The target is menaquinone-dependent protoporphyrinogen oxidase from Sanguibacter.

Target sequence: MKVSVAVASKHGSTQEIGEVIAAELTAQGHEPQLHDMATASILDLDDSEAIVLGSAVYFGKWMMAASVFAQDLSSRVEGRPVWLFSTGPVGEPLKPADAEIDVDEQIRFTGASEHKVFAGRVDKSGLRLGERSVVLALRVQDGDYRDWDEVRGWARSIAEELTATAQTVTV

Starting minibinder sequence: GEKFIDYFSEEEIEYLYELFEKDPEAFAKEIFKRGKEAGLDPNNDNPGAVLIYADENPEYYLDDLLEFFGDLEEQIEEKRKKNQ

Computed backbone of the complex, before any changes:
Amino acid sequence: MKVSVAVASKHGSTQEIGEVIAAELTAQGHEPQLHDMATASILDLDDSEAIVLGSAVYFGKWMMAASVFAQDLSSRVEGRPVWLFSTGPVGEPLKPADAEIDVDEQIRFTGASEHKVFAGRVDKSGLRLGERSVVLALRVQDGDYRDWDEVRGWARSIAEELTATAQTVTV
Amino acid sequence: GEKFIDYFSEEEIEYLYELFEKDPEAFAKEIFKRGKEAGLDPNNDNPGAVLIYADENPEYYLDDLLEFFGDLEEQIEEKRKKNQ
Repeated sequence: MKVSVAVASKHGSTQEIGEVIAAELTAQGHEPQLHDMATASILDLDDSEAIVLGSAVYFGKWMMAASVFAQDLSSRVEGRPVWLFSTGPVGEPLKPADAEIDVDEQIRFTGASEHKVFAGRVDKSGLRLGERSVVLALRVQDGDYRDWDEVRGWARSIAEELTATAQTVTV
Repeated sequence: GEKFIDYFSEEEIEYLYELFEKDPEAFAKEIFKRGKEAGLDPNNDNPGAVLIYADENPEYYLDDLLEFFGDLEEQIEEKRKKNQ
């Protein structure tokens, strides 16, 4: 099945998760297309049969570009299945907790059946001077908290559901 | 609404800019200090709320702090251009 995977990422971590989701969907026999919400039109999703939307989280919310994208998409979903994911939690235990991440608006706009939260990564190498100032003050260490088996397992569950749907459609 | 930088006078903005250029670590510590001293209500939509709710566990809110400090850098640069 044709699947649109659209992501909003500031530091690349969410983009990499979107890439792994797309790769797993391909391995399971689907046709994913990865989009950057900052540059893609919602019209670019019109030829897909399923939609996966993901965003990095700031202040408990999706990035503004992702929120606008989901809102603009609401009139074009047309009964297609939608999955949501959020990225960002770091540390042990991971923080913020899933309950602190608010995607109610995105669920209302898209009719999404599931929202999954994936851990993020701390990488200081790409930071602007203002961002580096806080990292220096807090003595932050680099770390990658992402669980790639969890990401692939979730993508596989999506792929299995899509395969089941395709098998029930008769020509 | 209001930007966090709008709580400062032109003289304070020049001080903060000089500190930012000279010692970025000290700049961030000064911003945390001033956010706490401003008496901001963490339950309101104020620009400095992250400085309050992240204070005890800042590493847990690192992405929020990065976004805040990146925006603050832009605000300082914009204010200085207008004052020139």

Every structure here is computed, and every statement about binding is drawn from those predictions, not from measurement.

Step 1 applies Phe69Leu+Gly70Asp to helix 4 of the starting binder, and predicted binding is much weaker. Binder Phe69 originally rests on target Val134, while Gly70 grazes target Arg128 and Glu131; the variant cannot be placed reliably. Leucine may cover the valine less well, or aspartate may repel Glu131, but the effects cannot be separated. The starting design remains the incumbent, the design on which each swap is made and against which it is judged.

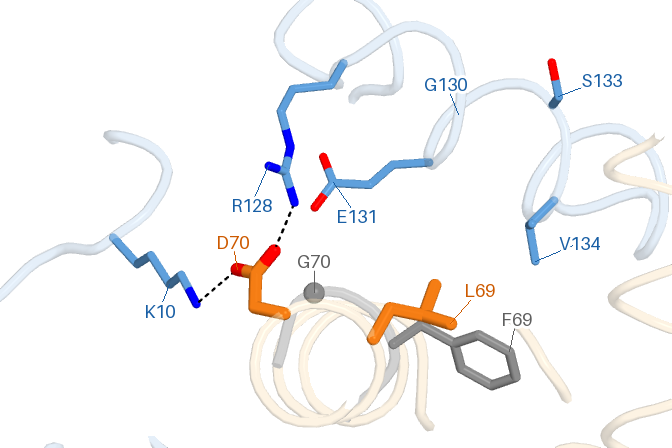
Phe69Leu+Gly70Asp, with old side chains in gray, new ones in orange, and target residues including Arg128, Glu131 and Val134 in blue. Dashes in these pictures mark polar contacts in a single prediction; only those that persist from model to model count as bonds in the text.

In step 2, Asp63Ile in helix 4 makes predicted binding much stronger. The aspartate lies against target Tyr58, whereas the isoleucine meets target Gly88 and Pro96. A hydrocarbon side chain probably suits this uncharged patch better than a carboxylate, which is costly to withdraw from water. Although binder Glu74 loses its salt bridge to target Arg128, the variant becomes the incumbent.

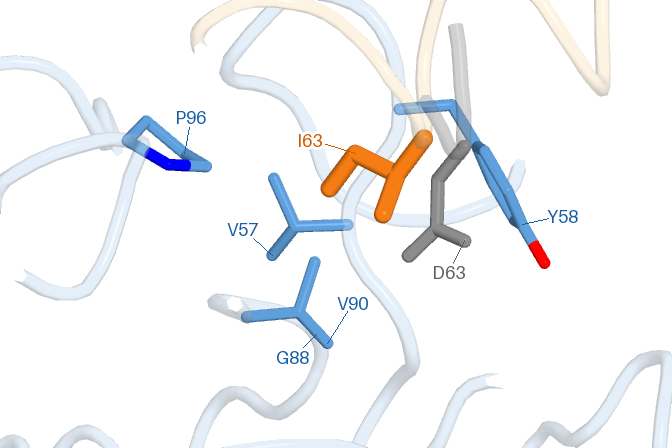
Asp63Ile near target Tyr58, Gly88, Val90 and Pro96.

Step 3 tries Asp64Glu at the next position, and predicted binding is far weaker. Both acids touch target Phe59 and hydrogen-bond to its backbone, and glutamate also reaches target Tyr58. New contacts appear elsewhere, but binder Ile63 leaves target Pro96 and binder Glu67 leaves Phe59. The longer side chain may keep its hydrogen bond only by displacing its neighbours. Asp64 stays.

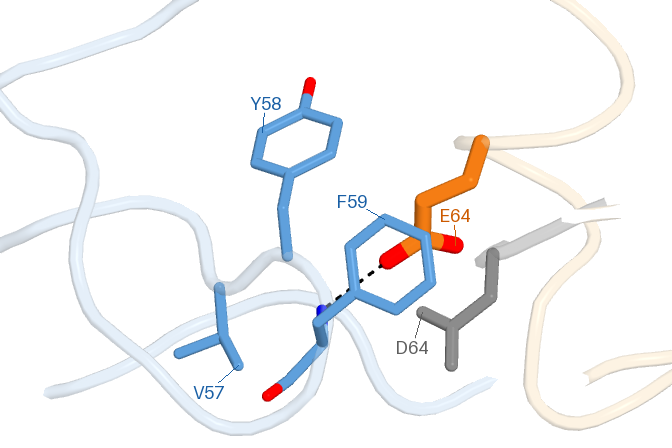
Asp64Glu beside target Val57, Tyr58 and Phe59.

With Leu62Ile, step 4 gives much weaker predicted binding and is discarded. Leu62, in binder helix 4, contacts target Val140, and the variant has no dependable docking geometry. As the side chains are equal in size and both nonpolar, shape is the likely cause: isoleucine branches nearer the backbone and is less comfortable in a helix.

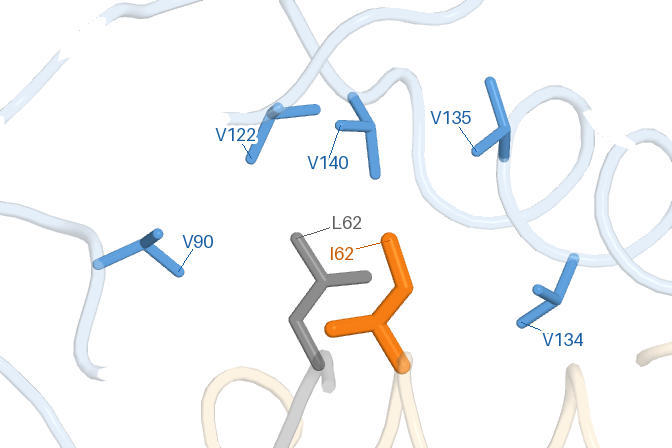
Leu62Ile laid onto the incumbent's pose, near target Val122, Val135 and Val140.

Step 5 introduces Leu66Met+Gly70Tyr in helix 4, and predicted binding is stronger. Leu66 contacts target Glu131 and Val134, while the longer, flexible methionine meets target Leu127, Glu131 and Val135. Where Gly70 only skims the surface, tyrosine lies against target Lys10, Arg128 and Glu131, plausibly using its ring to cover the aliphatic stems of these charged residues. This step alone cannot divide the credit, and both swaps enter the incumbent.

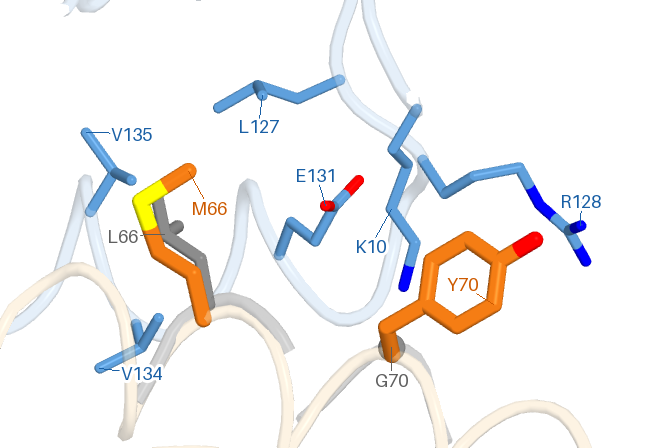
Leu66Met+Gly70Tyr among target Lys10, Leu127, Arg128, Glu131, Val134 and Val135.

Leu65Asn+Phe68Arg, in step 6, leaves predicted binding far weaker and is not kept. In the incumbent, these helix 4 residues make only glancing contact, Leu65 with target Val134 and Leu138, and Phe68 with target Phe59. No reliable complex emerges for the variant. Polar side chains may be unwelcome beside those nonpolar residues or may disturb the binder's own fold, and either swap could be responsible.

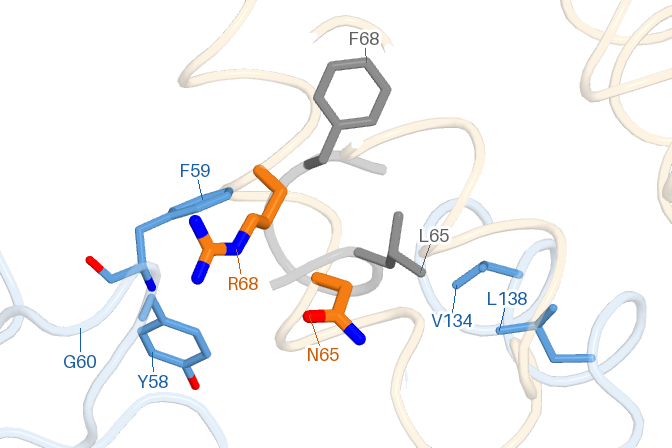
Leu65Asn+Phe68Arg superimposed on the incumbent's pose, with target Phe59, Val134 and Leu138.

Step 7 tests Glu25Trp+Met66Arg, for which predicted binding is much weaker. Glu25, in binder helix 2, touches target Leu136 and Ala137 and forms a salt bridge with target Arg139; binder Met66 sits against target Leu127, Glu131 and Val135. The variant's placement is uncertain. Tryptophan cannot form the salt bridge, and arginine brings charge into a partly nonpolar site, so both are plausible causes. Neither is retained.

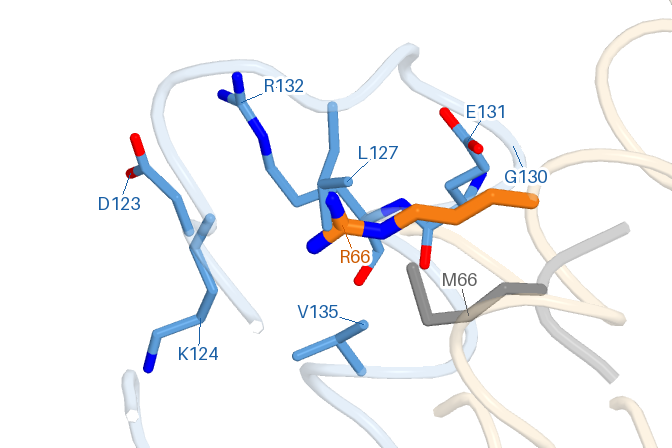
Met66Arg laid onto the incumbent's pose, near target Leu127, Glu131, Arg132 and Val135.

In step 8, Glu73Asp shortens an acid in helix 4, and predicted binding is weaker. Either residue forms a salt bridge with target Arg128 and a hydrogen bond to the backbone of target Gly130. Aspartate adds a hydrogen bond to the target Leu129 backbone and rests against Gly130 instead of Arg128. Glutamate's reach may allow a more relaxed geometry, though the contacts do not clearly explain the loss. The incumbent keeps Glu73.

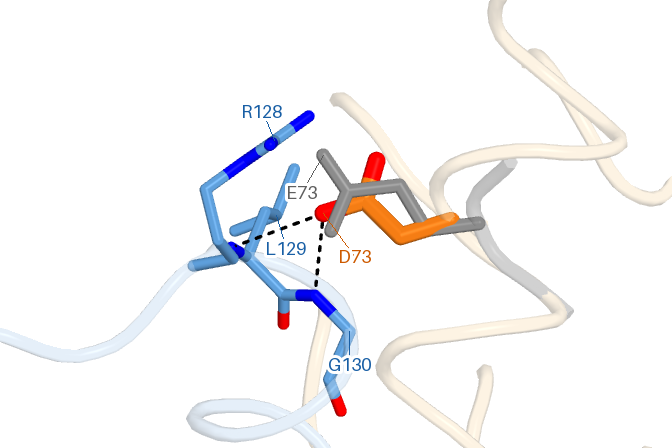
Glu73Asp next to target Arg128, Leu129 and Gly130.

Step 9, Pro24His in helix 2, yields far weaker predicted binding and is dropped. The proline sits against target Leu129 and Ser133, and with histidine the binder finds no well-defined position. The larger, more polar ring may not fit there, or the binder may depend on proline's backbone rigidity.

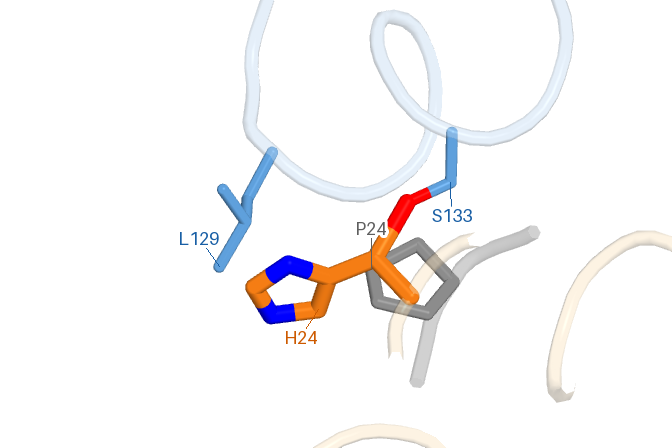
Pro24His with target Leu129 and Ser133.

Step 10 makes the swap Phe20Leu in helix 1, and predicted binding comes out stronger. Phenylalanine touches target Leu129 and Gly130, whereas leucine keeps only Leu129. Meanwhile, binder Ala28 gains contact with target Val134, and binder Glu73 with target Gly130. The smaller nonpolar side chain may let the neighbouring helices settle closer to the target. Leu20 joins the incumbent.

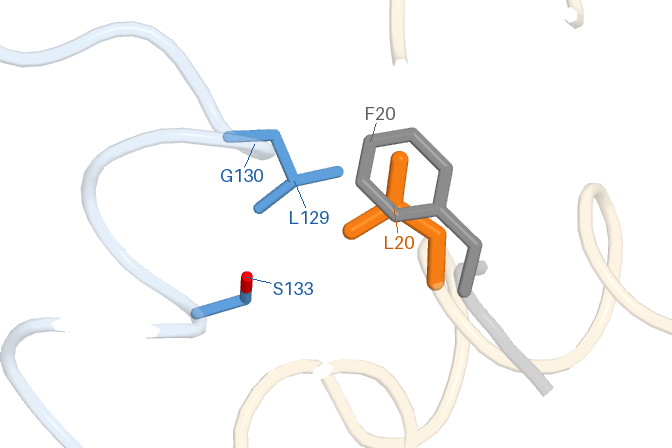
Phe20Leu beside target Leu129, Gly130 and Ser133.

For Pro58Phe+Leu65Val, both in helix 4, step 11 returns much weaker predicted binding. Pro58 contacts target Leu138, but the phenylalanine finds no consistent partner. Val65 meets target Val134 more fully than Leu65 does, yet the binder shifts: its Ala28 and Phe32 leave Val134, and its Tyr60 leaves target Lys95. That rearrangement probably outweighs the local gain, although it cannot be assigned to either swap. The incumbent stands.

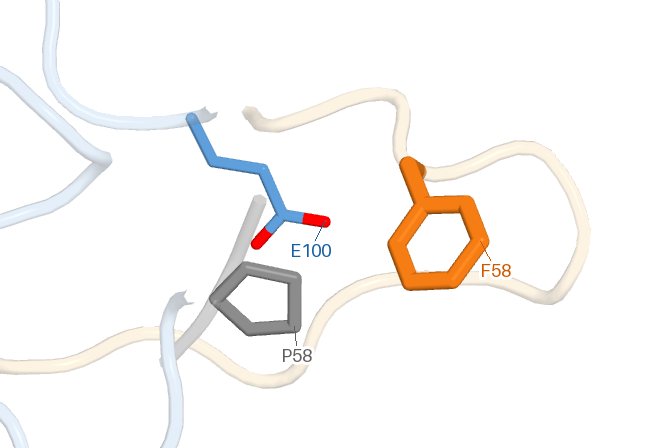
Pro58Phe with target Glu100, the earlier binder laid onto the new pose.

Step 12 adds a hydroxyl to helix 2 through Phe27Tyr, and predicted binding is far weaker. Phe27 only brushes target Ser133, while tyrosine makes fuller contact with it. However, binder Ala28 separates from target Val134, and binder Ile63 from target Gly88. The hydroxyl may act as a wedge that unsettles the wider interface. Phe27 is retained.

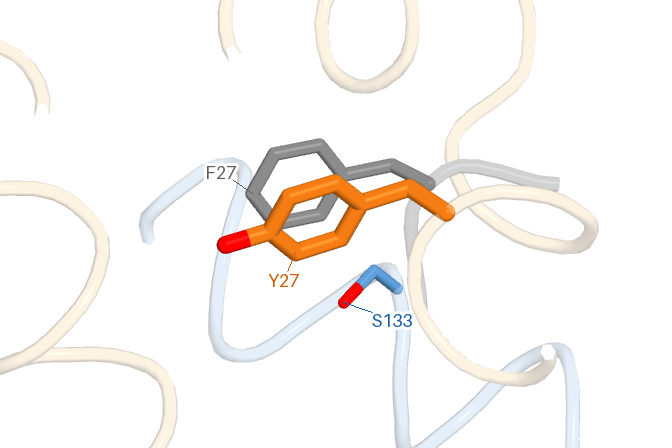
Phe27Tyr next to target Ser133.

In step 13, Tyr70Gly restores the starting residue, and predicted binding weakens. Tyrosine's contacts with target Lys10, Arg128 and Glu131 give way to faint ones with target Arg128, Gly130 and Glu131. A salt bridge to Arg128 passes from binder Glu77 to Glu74, and binder Glu67 comes near the like-charged Glu131. Because Met66 is unchanged, this comparison shows that Tyr70 contributes in its own right, and it stays. Methionine's separate value remains unknown.

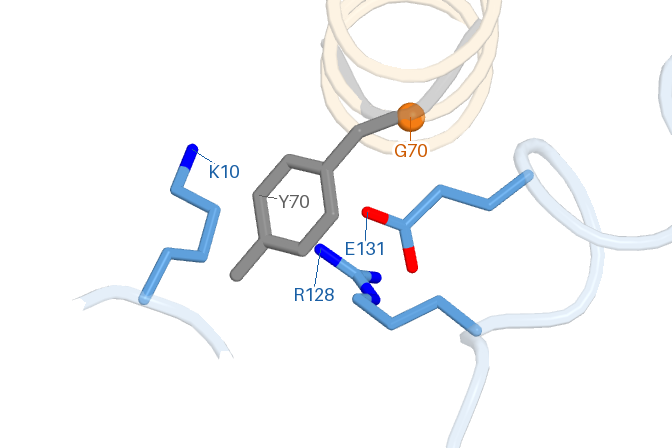
Tyr70Gly among target Lys10, Arg128 and Glu131.

Step 14 reverses a charge with Asp64Lys; predicted binding is much weaker, and the swap is rejected. Asp64 touches target Phe59 and hydrogen-bonds to its backbone, whereas the variant cannot be docked with confidence. Lysine is much longer and its side chain cannot accept a hydrogen bond, so it probably cannot reproduce that arrangement.

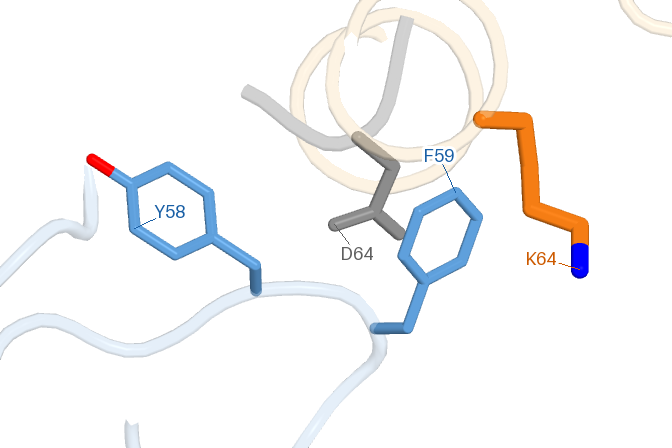
Asp64Lys superimposed on the incumbent's pose, beside target Tyr58 and Phe59.

Phe68Trp enlarges an aromatic residue of helix 4 in step 15, giving far weaker predicted binding. Phe68 has only marginal contact with target Phe59, and the variant lacks a trustworthy pose, so the contacts say little about the cause. The bulkier indole may crowd Phe59 or the binder's own core. The incumbent is unchanged.

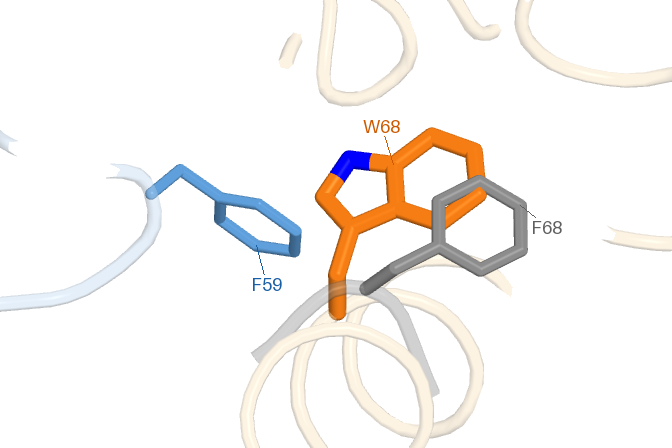
Phe68Trp near target Phe59.

Step 16 repeats Asp64Glu, now alongside Leu20, Met66 and Tyr70, and predicted binding is again much weaker. Glutamate keeps aspartate's contact and backbone hydrogen bond with target Phe59 and adds target Tyr58. Binder Ile63 trades target Gly88 and Pro96 for Tyr58, and binder Glu67 loses Phe59. Gains elsewhere, including a salt bridge from binder Glu74 to target Arg128, do not compensate. The resemblance to step 3 suggests that length matters here even when charge is preserved. Asp64 is kept.

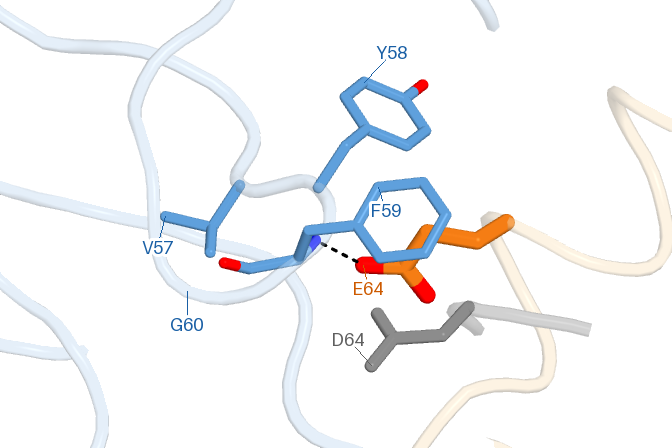
Asp64Glu with target Val57, Tyr58, Phe59 and Gly60.

The best design overall is the incumbent from step 10, carrying Phe20Leu+Asp63Ile+Leu66Met+Gly70Tyr. Its predicted binding is much stronger than that of the starting design, and its interface is modelled with confidence.

Final sequence: GEKFIDYFSEEEIEYLYELLEKDPEAFAKEIFKRGKEAGLDPNNDNPGAVLIYADENPEYYLIDLMEFFYDLEEQIEEKRKKNQ

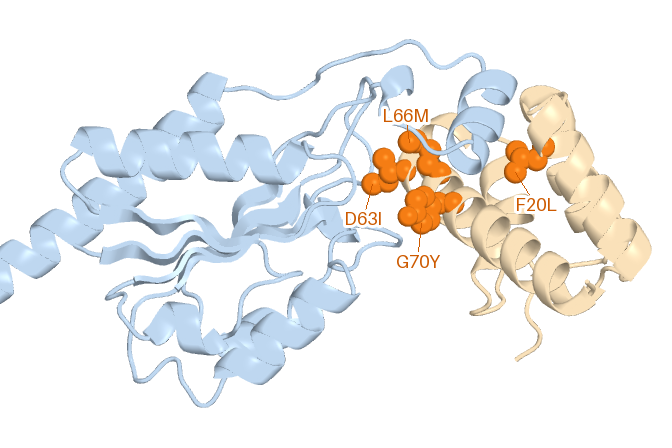
The whole final complex, with the target in pale blue, the binder in pale orange and the side chains that differ from the start as orange spheres.

The predictions favor a binder that covers the largely nonpolar target helix from Leu129 to Leu138, and its flanking loops, with closely fitted hydrophobic side chains. Binder Leu20, Pro24, Ala28, Phe32, Pro58, Leu62, Met66 and Phe69 supply that surface, with leucine preferred to phenylalanine at 20 and to isoleucine at 62. Binder position 63 does better as a nonpolar isoleucine, facing target Gly88 and Pro96, than as an acid, and position 70 does better with a tyrosine against target Lys10, Arg128 and Glu131 than with no side chain.

Around this surface, the favored design uses acids: a short Asp64 at the backbone of target Phe59, a longer Glu73 spanning target Arg128 and the Gly130 backbone, and Glu25, Glu67 and Glu77 paired with target Arg139, Lys10 and Arg128, respectively. The predictions disfavor lengthening binder residue 64, shortening 73, and adding bulk at 24, 27 or 68. They also argue against polar or charged residues at 65, 66 and 68, although that evidence comes only from combined swaps. A new local contact is not expected to strengthen binding if it pulls the binder away from target Gly88, Pro96 or Val134.